Mutating a helical minibinder against a Bacteroides DUF4847 domain-containing protein

Target sequence: MTGKMNIKTIGSLLLTFVMLFTFSACNDEDDVLEIFNGKTWKLTRLTTEGSKRQFYEGLWGSEKEEETSRDRLKQDGNFVLDFNLANVNGETTGTAEAHGFQASINNARVVVDGNKRTISITGKVSGSEKDQLGRAFINGLPNVFKYEGDSNSLTLYFKDGNTTKVMGFAAQ

Starting binder: PSPKERKRDQEEEEFQRKEYRNEILKLQRIARRRIRALREIGSPLARRMIAFLEMLLRELEEMLAQV

Predicted structure:
Amino acid sequence: MTGKMNIKTIGSLLLTFVMLFTFSACNDEDDVLEIFNGKTWKLTRLTTEGSKRQFYEGLWGSEKEEETSRDRLKQDGNFVLDFNLANVNGETTGTAEAHGFQASINNARVVVDGNKRTISITGKVSGSEKDQLGRAFINGLPNVFKYEGDSNSLTLYFKDGNTTKVMGFAAQ
Amino acid sequence: PSPKERKRDQEEEEFQRKEYRNEILKLQRIARRRIRALREIGSPLARRMIAFLEMLLRELEEMLAQV
């Protein structure tokens, strides 16, 4: 046997290794500022919590709308999120800038609790968004409450009515 | 299936492939960070742990090459 393993087995071994050997000075988990700052986050998915689909069913009313949103998503500068956080008086706070397609949220207030992995984003939407992915993105951001991520990927959890949805991002 | 359905299926497939690649890369970063920490310790036990993690990194690299 050549020792081939699947990703779930390797992930379990690494998690077990981390749990057995906690080297806090080694920063096995990325710092909060290292996660959020210094990059532009590009939207990669917007779906229901627990789903592996890229986009939730019913996000668009037509295939034409979906095709249009996907083309717009591929354009630089669309569907992006930037953070500028700092540790201030024992709290991690700062600002965020978000751009959908036509609407944005500028200079939003951000509060992060790195121990609980919670986040709040408070800001006003500027502009009118006609793109359905853009609406989902921009209107979802003020409802985020939890995050997961590292320096290269970020997931924001947000409430959408009685459901929890997620936005996934990749660092640019 | 229609041309638009094929395009949508292809985009979903591409997304899943990218997500799988990104998970592999994440596990590699975790393993490399642990190796750095263990090198600072330098004990015989730490060296054996490094060897195990390096084996996992080789497995992950082979998987990444096939994505």

The starting design had two helices. Early in the first, K4, K7, R8 and E11 formed salt bridges with target E63, E66, E67, R70 and K74. Farther along, R29 and R33 met target aspartates. L27, L38 and the nonpolar face of the second helix lay against the hydrophobic target helix running from I7 to F21. All structures and outcomes here were computed, with each mutant judged at its predicted interface, and none was measured.

Mutant 1 carried E12Q and Q66E. E12 had hydrogen-bonded to the backbone of target Q54, and Q66 had grazed target K4. This variant was predicted to bind far less strongly than the start. No reliable pose emerged, so neither mutation could be singled out, though glutamine would be a weaker hydrogen-bond acceptor than glutamate.

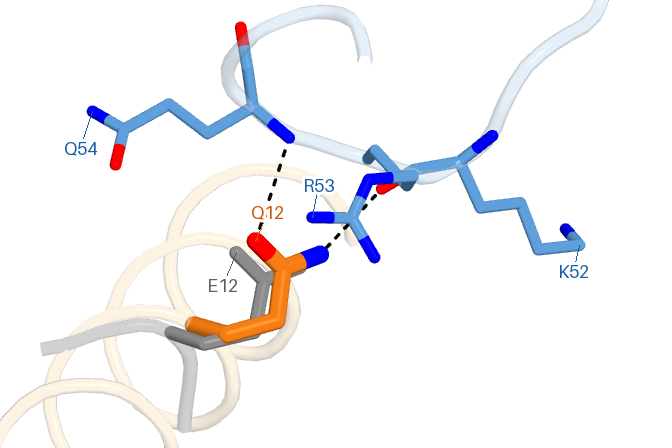
E12Q near target K52, R53 and Q54, with the old side chain gray, the new one orange and target residues blue. The close-ups each come from a single predicted structure, whose polar contacts are dashed; some don't hold up in repeat predictions, and the text doesn't count them.

Mutant 2 carried R33Y and E59A. R33 had engaged target D28 and D30, while E59 had brushed the target's N-terminal residues and I10. The predicted interaction was weakened. Neither new residue kept a lasting contact, and the pose shifted, pulling E23 and L27 off target I7. Removing a positive charge beside the acidic loop may have contributed.

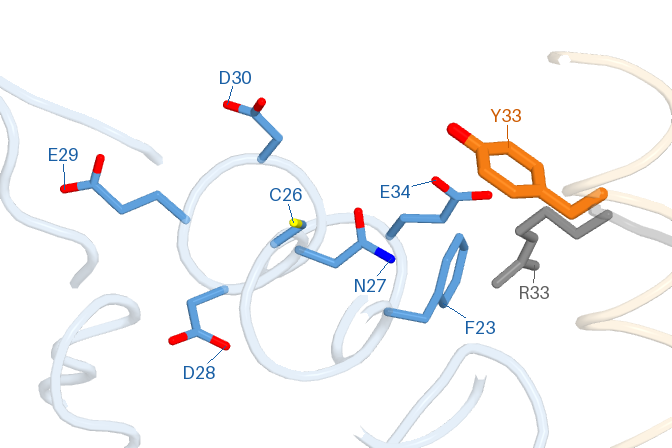
R33Y near target D28, E29 and D30.

Mutant 3 carried R8L and R34F. R8 had formed salt bridges with target E63 and E66. R34 had lain against target F17, hydrogen-bonded to the target F21 backbone and paired with target D28. Computed binding improved over the start, and this became the working design. L8 rested against the same glutamates, F34 nestled among target F17, V18, F23 and C26, and I30 and A31 reached target L14. An aromatic ring plausibly suited that greasy patch better than arginine, although the two mutations were not separated.

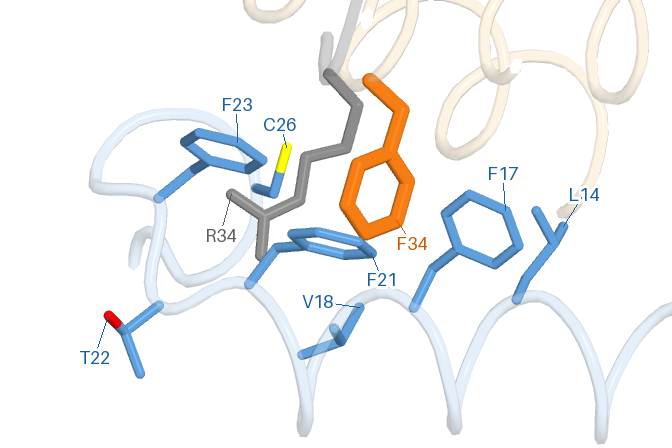
R34F among target F17, V18, F21, F23 and C26.

Mutant 4 carried A37K and L60I. A37 had only skimmed target F23, A25 and C26, and L60 had rested on target I10. This variant was expected to bind about as strongly as the working design, which was retained. K37 formed a salt bridge with target D28, and I60 stayed on target I10. Lost contacts, including that of F34 with target C26, may have offset the new bridge.

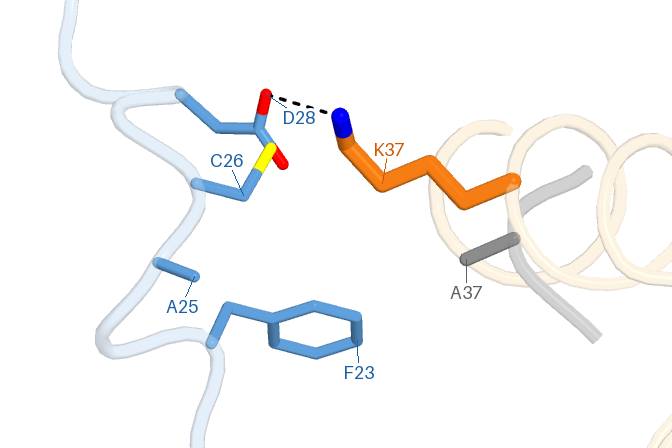
A37K beside target F23, A25, C26 and D28.

Mutant 5 carried E12K and M49D. E12 had bonded to the target Q54 backbone, and M49 had covered target F17 and F21. The modelled interaction was greatly weakened, and the binder could not be placed with confidence. Either mutation could have been responsible: lysine cannot accept a backbone hydrogen bond through its side chain, and aspartate is costly to bury against phenylalanines.

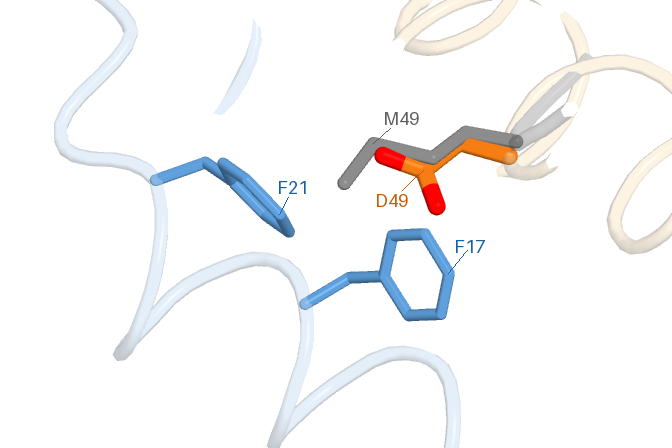
M49D beside target F17 and F21, with the variant laid onto the earlier design's pose.

Mutant 6 carried R29W and E59Q. R29 had paired with target D150, and E59 had lightly touched target G3, K4, M5 and I10. Predicted binding held steady, and the working design stood. W29 spread across target D31, E34, I35 and D150 and hydrogen-bonded to target E34, while Q59 bonded to the backbone of target G3 and M5. These gains perhaps only repaid the lost salt bridge.

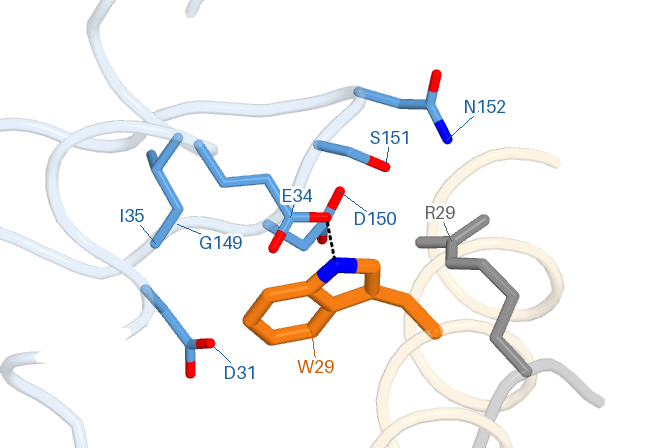
R29W among target D31, E34, I35 and D150.

Mutant 7 carried L27Y, R33K and E59Q. L27 had sat on target I7, G11 and L14, whereas R33 and E59 had made only glancing contacts. This variant was predicted to bind about as strongly and was not kept. Y27 added target I10, Q59 bonded to the target M5 backbone, and K33 found no regular partner. The site at 27 seemed to accept a larger ring without rewarding it.

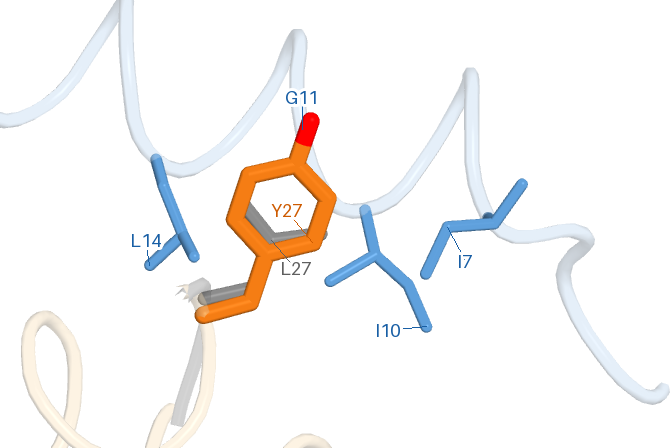
L27Y against target I7, I10, G11 and L14.

Mutant 8 carried K26R, L27Y and E59Q. K26 had had no lasting partner, L27 had covered target I7, G11 and L14, and E59 had brushed the target's N-terminus. The computed interaction was preserved, and the working design stayed. R26 remained unengaged, Y27 kept leucine's partners, and Q59 bonded to the backbone of target G3 and M5. L38 and I41 left target F23, possibly cancelling any benefit.

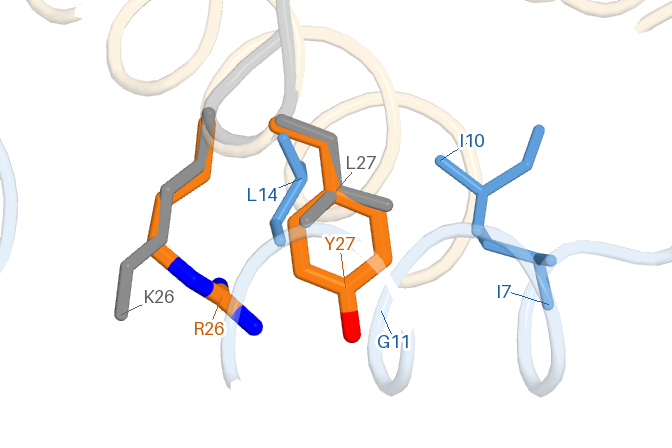
L27Y and K26R, with target I7, I10, G11 and L14.

Mutant 9 carried E12D, I30L and E59H. E12 had held the target Q54 backbone, I30 had touched target L14, and E59 had been loosely engaged. Predicted binding deteriorated sharply versus the working design. L30 kept target L14, and H59 bonded to the backbone of target G3 and M5, but D12 lost its hold. Aspartate was probably too short, suggesting that reach mattered here as well as charge, though the mutation was not tested alone.

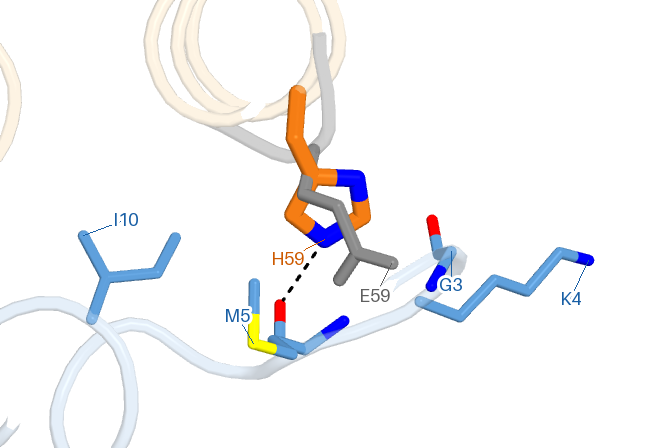
E59H beside target G3, K4, M5 and I10.

Mutant 10 carried K26R and R33K. K26 had been unengaged, and R33 had skimmed target A25, C26 and D30. This variant was expected to bind about as strongly and was set aside. R26 just reached target D150, and K33 hydrogen-bonded to the target A25 backbone. Both swaps conserved charge and neither made a salt bridge, which may explain the flat result.

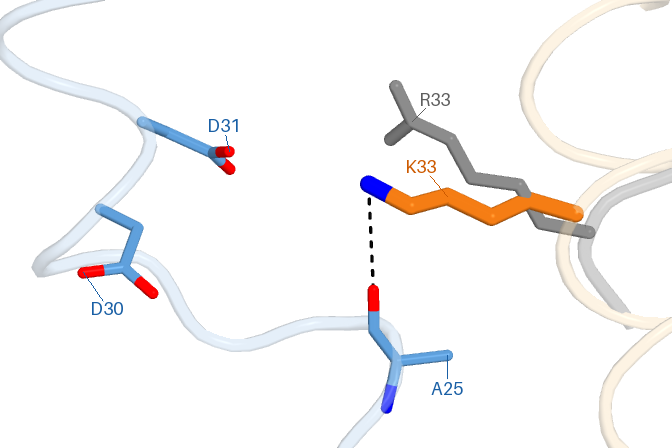
R33K near target A25, D30 and D31.

Mutant 11 carried L8R, R32E and F34L. L8 had lain against target E63 and E66, R32 had had no consistent contact, and F34 had touched target F17, V18, F23 and C26. The predicted interaction was weakened. R8 regained a salt bridge with target E66, E32 stayed unengaged, and L34 held only target V18. Poorer filling of the hydrophobic patch was a likely contributor.

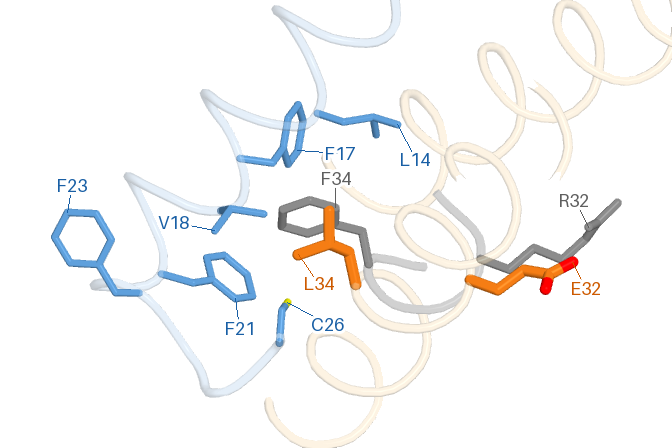
F34L and R32E, with target F17, V18, F21, F23 and C26.

Mutant 12 carried K26R, R29W and R33K. Of the old residues, only R29 had held a firm contact, its salt bridge with target D150. Modelled binding improved, and this became the working design. W29 covered target D31, E34, I35 and D150 and hydrogen-bonded to target E34. R26 took over the bridge to target D150 and bonded to target S153, while K33 paired with target D28 and D31, despite nearing target R117.

Only R29W distinguished this from mutant 10, yet it had brought no gain alongside E59Q in mutant 6. The mutations appeared to cooperate, with tryptophan supplying surface while its neighbours satisfied the acidic residues.

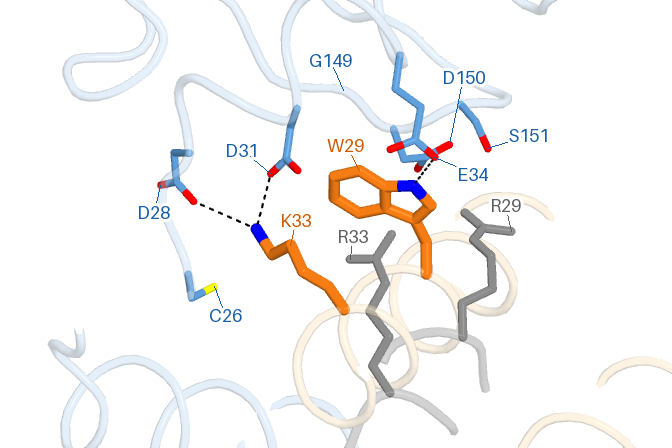
R29W and R33K among target D28, D31, E34 and D150.

Mutant 13 carried A37K, E59Q and L60I. A37 had grazed target C26, E59 had brushed the target's N-terminus, and L60 had rested on target I10. This variant was predicted to bind more strongly, and it became the working design. K37 paired with target D28 and bonded to the target N27 backbone. Q59 bonded to the backbone of target G3 and M5, and I60 kept target I10. All three mutations had appeared earlier without benefit, so the gain may have depended on their combination or on the remodelled positions 26, 29 and 33.

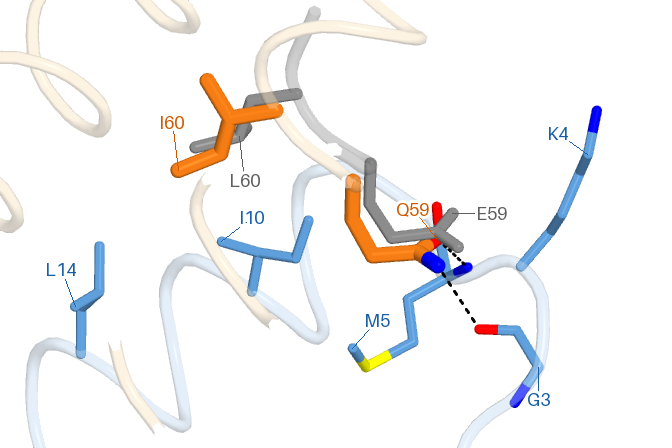
E59Q and L60I, with target G3, K4, M5, I10 and L14.

Mutant 14 carried E12I, Y20H and I60F. E12 had bonded to the target Q54 backbone, Y20 had touched target I7, and I60 had touched target I10. The computed interaction was greatly weakened. H20 kept its partner and F60 added target L14, but I12 made no lasting contact. Q16 and Q59 also lost backbone bonds, to target K52 and M5 respectively. Isoleucine's inability to hydrogen-bond was a plausible cause, though the bulkier F60 may also have disturbed the fit.

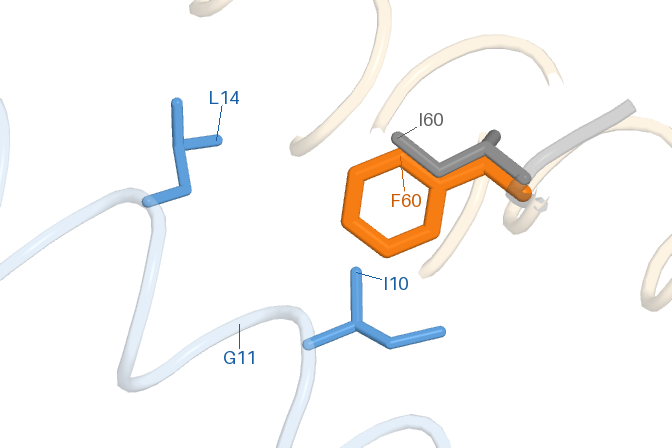
I60F beside target I10, G11 and L14.

Mutant 15 carried W29R, F34L and K37A. W29 had spanned target D31, E34, I35 and D150, F34 had touched target F17, V18 and F21, and K37 had held target N27 and D28. Predicted binding deteriorated sharply. R29 made only a salt bridge with target D150, while R26 no longer lay against target G149 and D150. A37 touched target F21 but gave up lysine's polar bonds, and L34 kept phenylalanine's partners. The contacts pointed mainly to a dismantled network around the acidic residues.

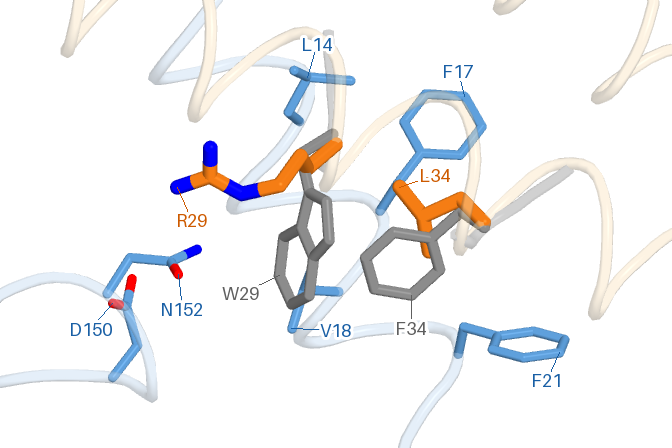
W29R and F34L with target F17, V18, F21 and D150, the old binder laid onto the new pose.

Mutant 16 carried E11Q and E19K. E11 had formed salt bridges with target R70 and K74, and E19 with target R45. This variant was expected to bind far less strongly. Q11 merely rested against target R70, K19 had no stable partner, and E12 lost its bond to target Q54. This basic part of the target apparently needed negative charge opposite it.

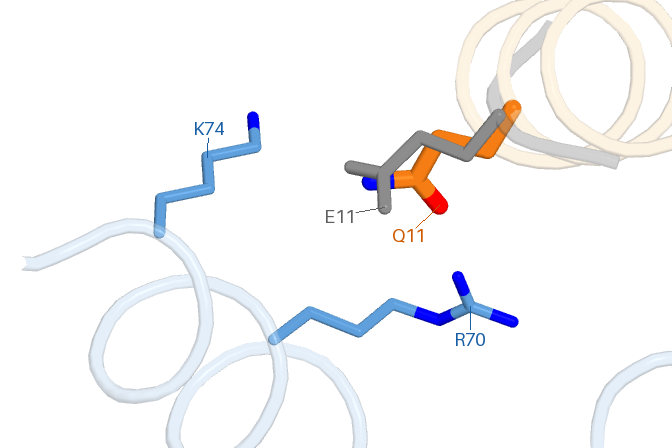
E11Q beside target R70 and K74.

The best design overall was mutant 13, which carried R8L, K26R, R29W, R33K, R34F, A37K, E59Q and L60I. Its interface was modelled with confidence, and it was predicted to bind far more strongly than the start.

Final binder: PSPKERKLDQEEEEFQRKEYRNEILRLQWIARKFIRKLREIGSPLARRMIAFLEMLLRQIEEMLAQV

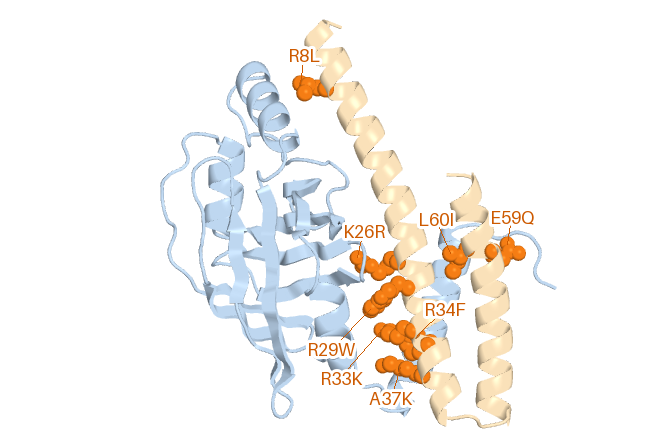
The whole final complex, with the target pale blue, the binder pale orange and side chains that differ from the start as orange spheres.

The predictions favored glutamates at binder positions 11 and 19, facing target R70, K74 and R45, and at 12, reaching the target Q54 backbone. Every mutant that replaced E12 fared far worse, although each carried other mutations. Opposite the target's acidic loops, they favored R26, W29 and K33 as a set, joined by K37 at target D28. Along the target's hydrophobic helix, they favored phenylalanine at 34 and nonpolar side chains at 27, 38, 49, 52, 53, 56 and 60, several of which were never varied. L8 and the backbone-bonding Q59 belonged to improving combinations but were not isolated.

The changes to avoid, by these predictions, were shortening or replacing E12, removing the negative charges at 11 and 19, placing a charge at 49, shrinking F34, and stripping the tryptophan and lysines from the face opposite the acidic loops.